The starting design was a 77-residue minibinder whose first three helices lay against a largely loop-built surface of an FHA domain-containing protein from Gemmata. All structures and binding effects described here were predicted by computer rather than measured.

Target: MNDLEQHAVHQTIPATDPADHQPTAPAVPAVKPKLVVLRGMRIGAEYPVYEGRNVIGRFADKPVDIDLVSQESVEQIWCSRQHAVLVLDDGNVQIEDLNSLNGTWLNGVRVRAGQPRPVKPGDVVQIGTVQMRLMLV

Starting design: DFERRFRNPARRENFFEWARRNYGAMLAFMKELLREQFPGFGEGSDPAAVDLDAIPSEIAREVLRGMLDIYRRHQRQ

This is the structural model for those sequences.
């Protein structure tokens, strides 16, 4: 299962539990988008994406919707506190950088603040050094 | 903003699951929110001593209640 996800950097997801990050009660029957970690300290981790704005970053004095603190070591912090935002609008997903220090990429192409880019299922977003795939399972 | 984000119950539950794994960050956020709601709340104040019913926002009450449950559980450790 997750043993089959052999990411170049993080091939050995222990227990590899998509469920680690899916504490959500399934109140909505529709397919829900999520980000699945391909590169980071917890490969295979899943972050649900909700309708509206989903801020990606590291939780500090402001809440974020997708907290990547567990994906980076304390010695190598590349993710900004308010790094990027993923916007879900009736099935359409866009990503925009929030003036991050170390950048946001979509399929290897830089995403800059003020220039939101559409994200399709299967696309890979990179937040600093953390890579995640958008899935609609 | 806070109200818009946490009006969705699923977002609240996802946040509480995160909070259980990230107690220090949750504690800091909870204290900041309490400072906003209660002018007398300060460094020596006990979060568990506040009167949540005094908070006008139902959403803020629900989020604080969940965080206080986590706080109380941690204090029993």
């Amino acid at each position: 299962m997750n043993d089959l996800e052999q990411h170049a950097v993080h091939q050995t997801i222990p227990a590899t539990d998509p469920a680690d990050h899916q504490p959500t009660a399934p109140a909505v029957p529709a397919v829900k988008p999520k980000l699945v970690v391909l590169r980071g300290m917890r490969i295979g981790a899943e972050y649900p994406v909700y309708e509206g704005r989903n801020v990606i970053g590291r939780f500090a004095d402001k809440p974020v919707d997708i907290d990547l603190v567990s994906q980076e070591s304390v010695e190598q912090i590349w993710c900004s506190r308010q790094h990027a935002v993923l916007v879900l609008d009736d099935g359409n997903v866009q990503i925009e950088d929030l003036n991050s220090l170390n950048g946001t990429w979509l399929n290897g192409v830089r995403v800059r603040a003020g220039q939101p880019r559409p994200v399709k299922p299967g696309d890979v977003v990179q937040i600093g050094t953390v890579q995640m795939r958008l899935m609609l399972v | 903003d806070f109200e818009r984000r946490f009006r969705n119950p699923a977002r609240r539950e996802n946040f509480f699951e995160w909070a259980r794994r990230n107690y220090g960050a949750m504690l800091a956020f909870m204290k900041e929110l309490l400072r906003e709601q209660f002018p007398g709340f300060g460094e020596g104040s006990d979060p568990a001593a506040v009167d949540l019913d005094a908070i006008p926002s139902e959403i803020a009450r629900e989020v604080l209640r969940g965080m206080l449950d986590i706080y109380r559980r941690h204090q029993r450790q």

The binder's Arg5 and Arg11 formed salt bridges with target Asp65, its Arg11 and Asn14 rested on target Tyr50, and its Trp18, Ala25 and Phe29 gathered around target Phe59. Below, mutations are always in the binder, and the residues they touch are the target's. Each design was made from, and compared with, the best so far, called the template.

## Design 1: Asp1→Glu and Phe29→Tyr

Asp1 had no steady contact, while Phe29, in helix 3, lay against Phe59 and Pro63. The double mutant was predicted to bind more avidly than the starting design and became the template. Tyr29 kept the same partners and Glu1 stayed free, so the contacts did not explain the gain.

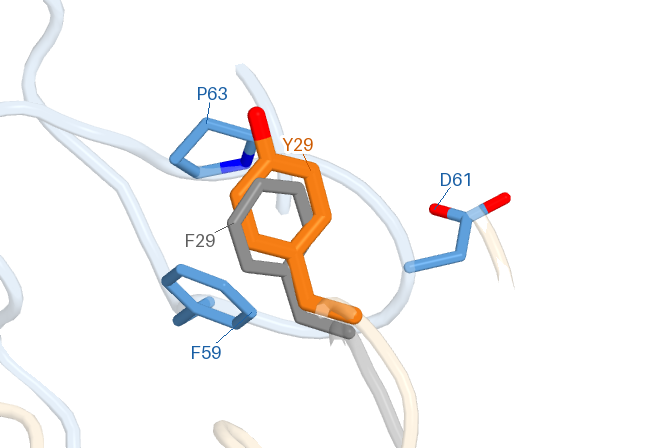
Phe29→Tyr beside target Phe59, Asp61 and Pro63, with the old side chain gray, the new one orange and target residues blue. Only one of the repeated predictions is pictured each time, with dashes for its possible hydrogen bonds; the text follows the consensus of the predictions, so the two can differ.

## Design 2: Tyr29→Pro

Tyr29 rested on Phe59 and Pro63. In the proline variant, predicted recognition of the target was far poorer. No reliable pose emerged. Proline removed the aromatic ring and, lacking a backbone NH, may also have disturbed helix 3.

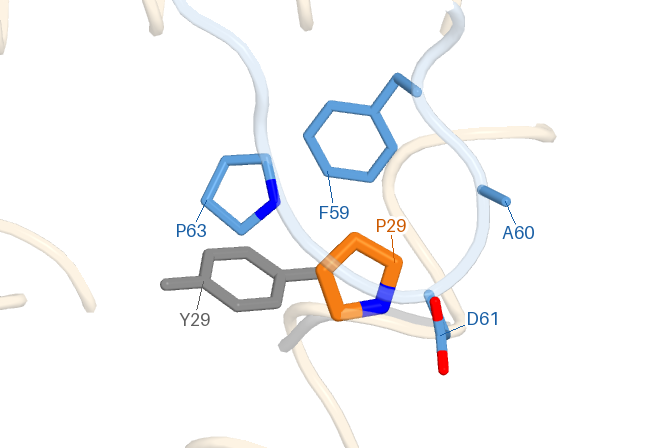
Tyr29→Pro laid onto the earlier pose, near target Phe59 and Pro63.

## Design 3: Asn14→Gln

Asn14, in helix 2, leaned on Tyr50. Lengthening it to glutamine was computed to be a strongly affinity-reducing change. The binder could not be placed with confidence, suggesting little room for an extra methylene.

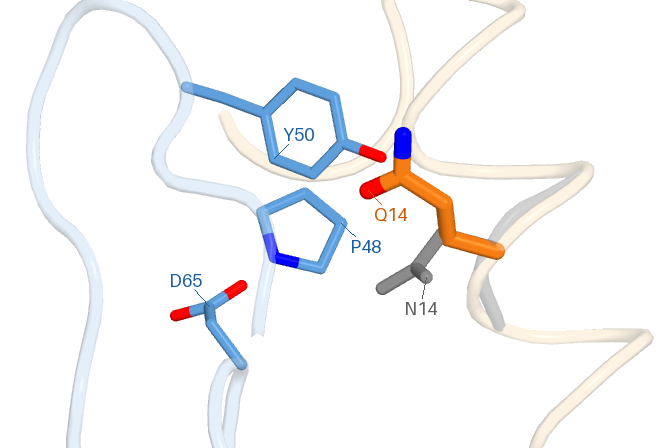
Asn14→Gln laid onto the earlier pose, near target Pro48, Tyr50 and Asp65.

## Design 4: Arg4→Lys and Arg5→Leu

In helix 1, Arg4 had no lasting partner, while Arg5 formed a salt bridge with Asp65. This mutant was expected to bind far less avidly than the template. Its pose was uncertain. Leucine cannot pair with a carboxylate, making it the likelier cause, though neither mutation was tried alone.

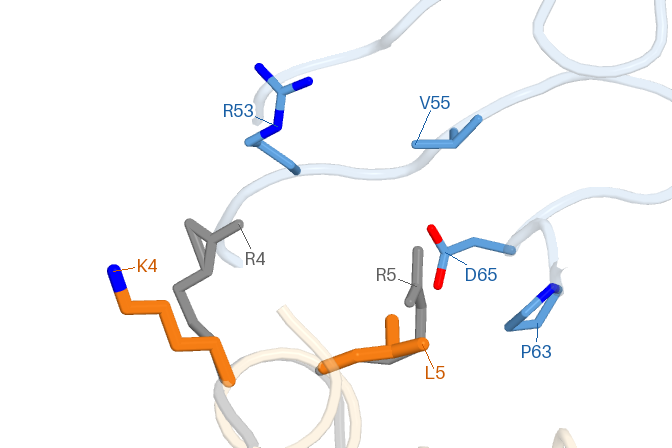
Arg4→Lys and Arg5→Leu laid onto the earlier pose, near target Arg53, Pro63 and Asp65.

## Design 5: Trp18→Phe and Ala60→Lys

Trp18, in helix 2, touched Phe59 and hydrogen-bonded to Asp67; the binder's Ala60, in helix 4, made no steady contact. Modelled recognition was far better, and this design became the template.

Phe18 settled against Asp65, Ile66 and Asp67, while Lys60 remained free. The binder's Arg5 and Phe15 reached Pro63, and its Asn14 gained a hydrogen bond to the Asp65 backbone. The smaller ring may have let the binder sit closer, although a contribution from Lys60 could not be excluded.

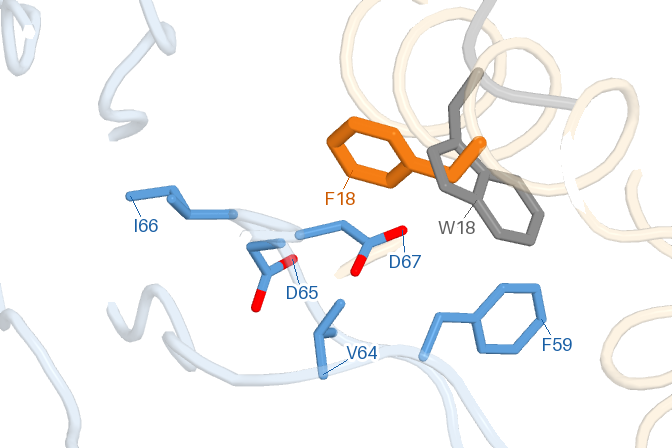
Trp18→Phe among target Phe59, Asp65, Ile66 and Asp67.

## Design 6: Tyr29→Ile

In this template, Tyr29 lay on Pro63. Isoleucine was predicted to be a sharply affinity-reducing replacement. No dependable pose was found. Aromatic faces stack well on proline rings, and a short, branched side chain probably could not substitute.

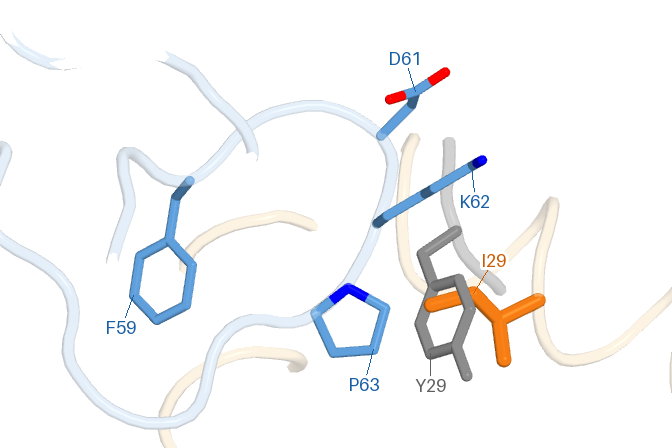
Tyr29→Ile near target Phe59, Lys62 and Pro63.

## Design 7: Phe18→Ile

Phe18 sat against Asp65, Ile66 and Asp67. The isoleucine mutant was predicted to bind far more avidly and became the template. Ile18 kept Asp65 and Asp67, left Ile66, and reached Phe59 and Val64. A compact aliphatic group apparently fitted this spot better than either aromatic ring.

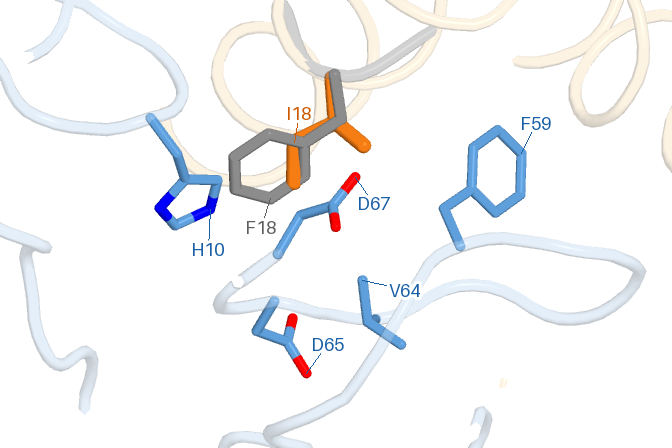
Phe18→Ile near target Phe59, Val64, Asp65 and Asp67, with the old binder laid onto the new pose.

## Design 8: Asn14→Arg and Ile18→Trp

Asn14 touched Tyr50 and bonded to the Asp65 backbone, while Ile18 nestled by Phe59 and Val64. Computed recognition was much poorer, and the template stayed. The binder had no convincing pose. Both mutations added bulk to one face of helix 2, and either could have crowded the interface.

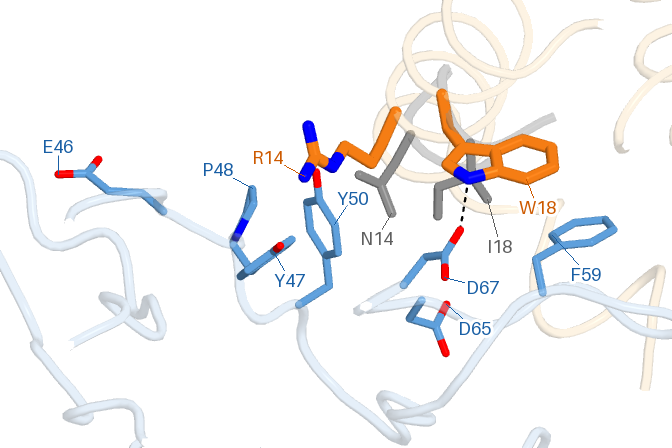
Asn14→Arg and Ile18→Trp near target Tyr50, Phe59, Asp65 and Asp67.

## Design 9: Arg5→Glu and Glu17→His

Arg5 lay along Pro63 and paired with Asp65; Glu17 had no steady partner. Together the mutations were affinity-reducing in the prediction. The binder shifted, Glu5 only grazed Arg53, and His17 stayed free. Replacing a salt bridge with a like charge near Asp65 was the probable cause.

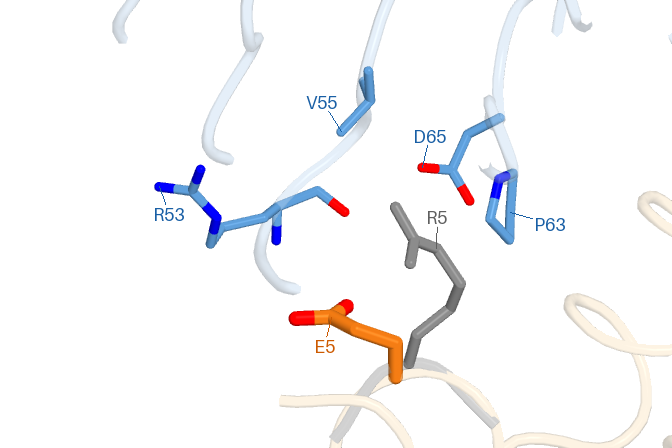
Arg5→Glu near target Arg53, Pro63 and Asp65.

## Design 10: Phe6→His and Arg11→Ala

Phe6 touched Pro63. Arg11 lay on Tyr50, paired with Asp65 and hydrogen-bonded to the backbone of Glu51 and Arg53. The mutant was expected to bind far less avidly. His6 lost hold of Pro63, Ala11 kept only Tyr50, and the binder's Arg5 no longer packed against Asp65. Either mutation could have been responsible.

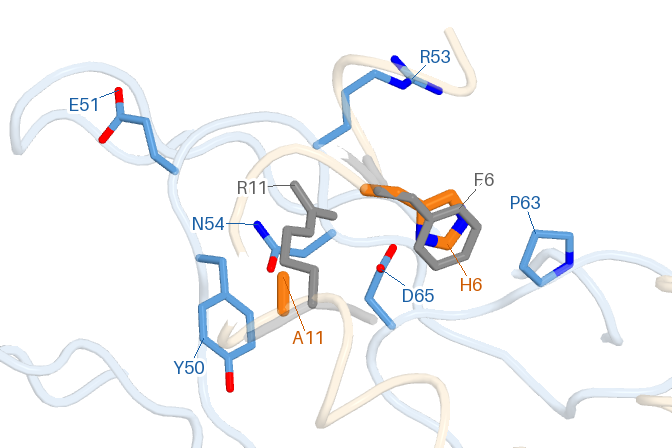
Phe6→His and Arg11→Ala near target Tyr50, Glu51, Arg53, Pro63 and Asp65.

## Design 11: Arg11→Leu and Glu17→Asp

Arg11 held Tyr50, Glu51, Arg53 and Asp65, while Glu17 was free. Predicted recognition was essentially intact, and the template was kept.

Leu11 retained only Tyr50, and Asp17 brushed Pro14. The binder's Arg5 and Phe6 lost their packing on Asp65 and Pro63, respectively, but its Arg4 met Arg53 and bonded to its backbone despite their like charges. Arg11's polar bonds thus seemed replaceable, perhaps offset by this contact and leucine's nonpolar surface.

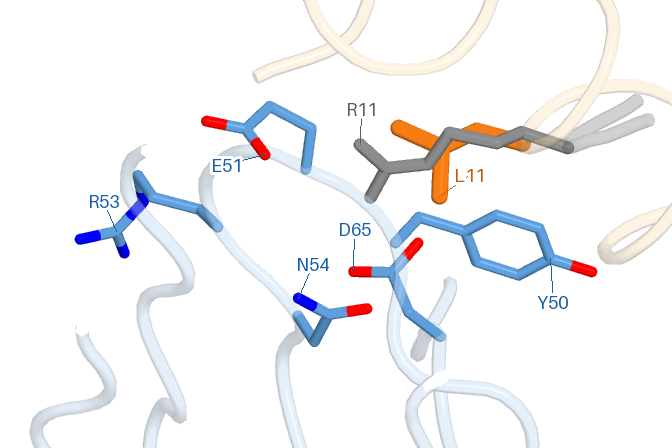
Arg11→Leu near target Tyr50, Glu51, Arg53 and Asp65.

## Design 12: Ala10→Glu and Ala25→Pro

Ala10 skimmed Tyr50, and Ala25 sat against target Phe59 and Ala60. The pair was modelled as roughly affinity-neutral and was not carried forward. Both positions kept their contacts. The binder's Arg5 left Pro63, while its Asn22 traded a hydrogen bond to the Phe59 backbone for one to Asp67 and packed against Phe59. Proline was probably tolerated because position 25 lay near the start of helix 3.

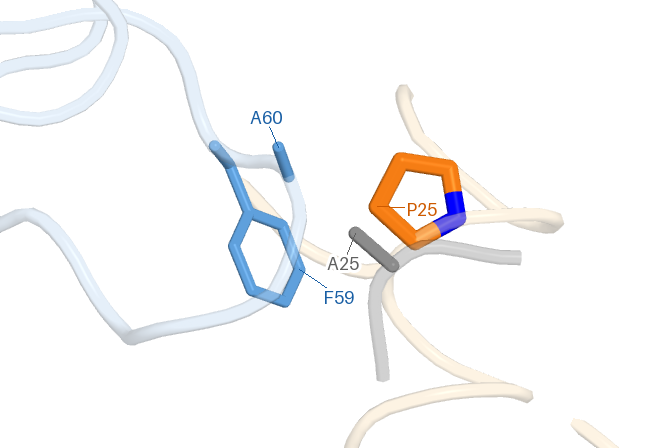
Ala25→Pro beside target Phe59 and Ala60.

## Design 13: Arg5→Tyr

Arg5 touched Pro63 and formed its salt bridge with Asp65. The tyrosine mutant was predicted to bind much less avidly. Tyr5 hydrogen-bonded to Asp65, but the binder moved, its Phe6 leaving Pro63 and its Ile18 leaving Asp65. A neutral hydrogen bond apparently could not replace the charge pair.

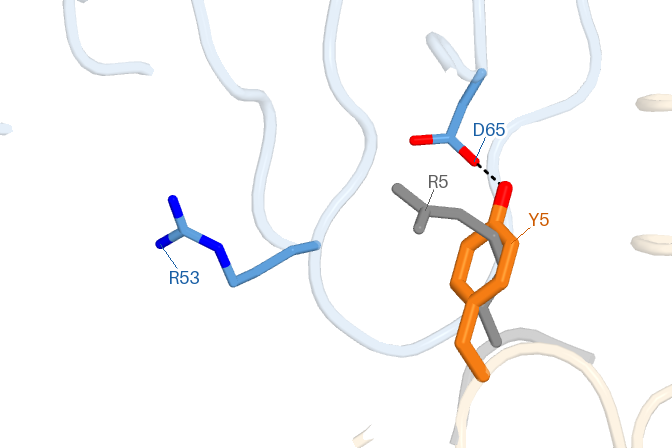
Arg5→Tyr near target Arg53 and Asp65, with the old binder laid onto the new pose.

## Design 14: Phe6→Met and Tyr29→Gln

Both old rings touched Pro63, and Tyr29 also met Phe59. Computed recognition was far poorer. Gln29 kept both partners, but Met6 made no steady contact. The pose shifted, bringing the binder's Phe2 onto Pro63 and stripping Arg5 of its packing. Flexible chains seemed poor substitutes for the rings, though their separate costs were unknown.

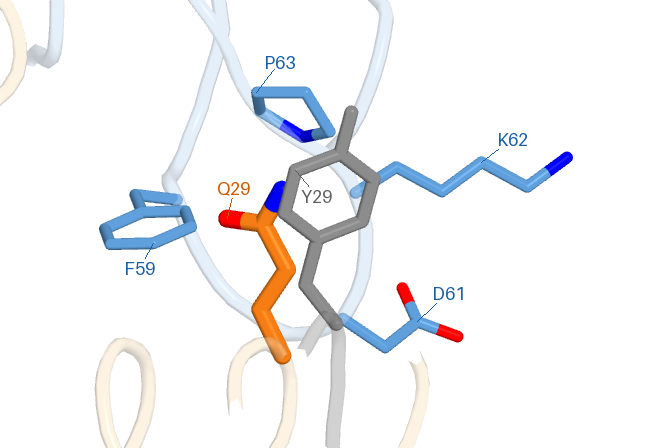
Tyr29→Gln near target Phe59, Asp61 and Pro63.

## Design 15: Glu1→Gln and Glu13→Arg

Neither glutamate steadily touched the target. The combination was predicted to be about affinity-neutral, leaving the template unchanged. The new residues also stayed free, which probably explained why their altered charge mattered little.

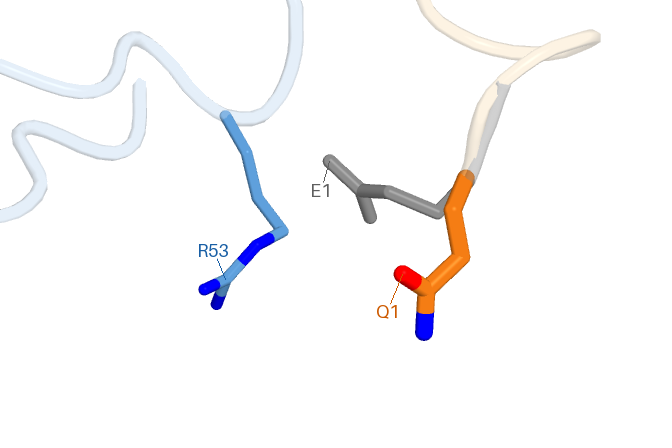
Glu1→Gln shown with target Arg53.

## Design 16: Ile18→Pro and Ala28→Met

Ile18 contacted Phe59, Val64, Asp65 and Asp67, while Ala28 grazed target Ala60. The mutant was expected to bind far less avidly and was set aside. Pro18 kept only Asp67, Met28 found no partner, and the binder's Asn14 left Tyr50. Proline probably underfilled the site and strained helix 2, though Met28 may have contributed.

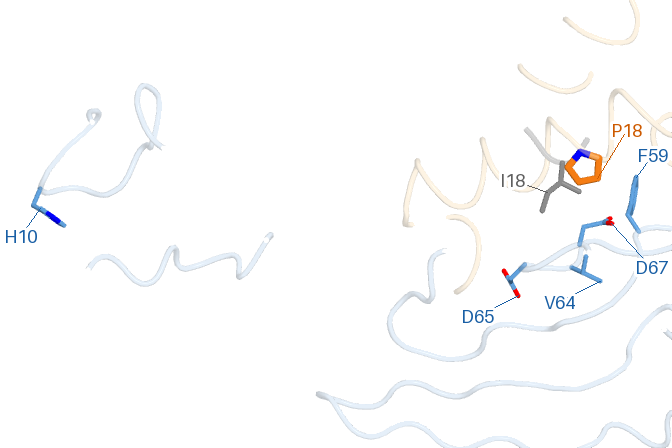
Ile18→Pro near target Phe59, Val64, Asp65 and Asp67.

## The best design and what the predictions favored

Design 7 was the best overall, carrying Asp1→Glu, Trp18→Ile, Phe29→Tyr and Ala60→Lys. Its interface was modelled with confidence, and its predicted binding was far better than that of the starting design.

Final design: EFERRFRNPARRENFFEIARRNYGAMLAYMKELLREQFPGFGEGSDPAAVDLDAIPSEIKREVLRGMLDIYRRHQRQ

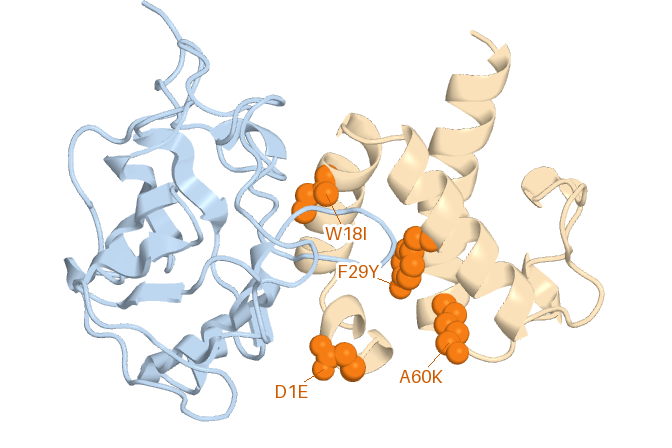
The final complex, with the target pale blue, the binder pale orange and side chains differing from the start as orange spheres.

The predictions favored a binder that covered target Phe59 and Pro63 with nonpolar side chains while offering positive charge to target Asp65. On the binder, that meant compact isoleucine at 18, an aromatic ring at 29 and arginine at 5, supported by Phe6, Phe15 and a small residue at 25. Position 14 suited a short asparagine, able to touch target Tyr50 and bond to the Asp65 backbone. Position 11 accepted arginine or, in one paired change, leucine against Tyr50.

The changes to avoid were longer side chains at 14, bulky rings or proline at 18, loss of the ring at 29 and loss of the positive charge at 5. Replacing Phe6 also looked risky, although it was never tested alone.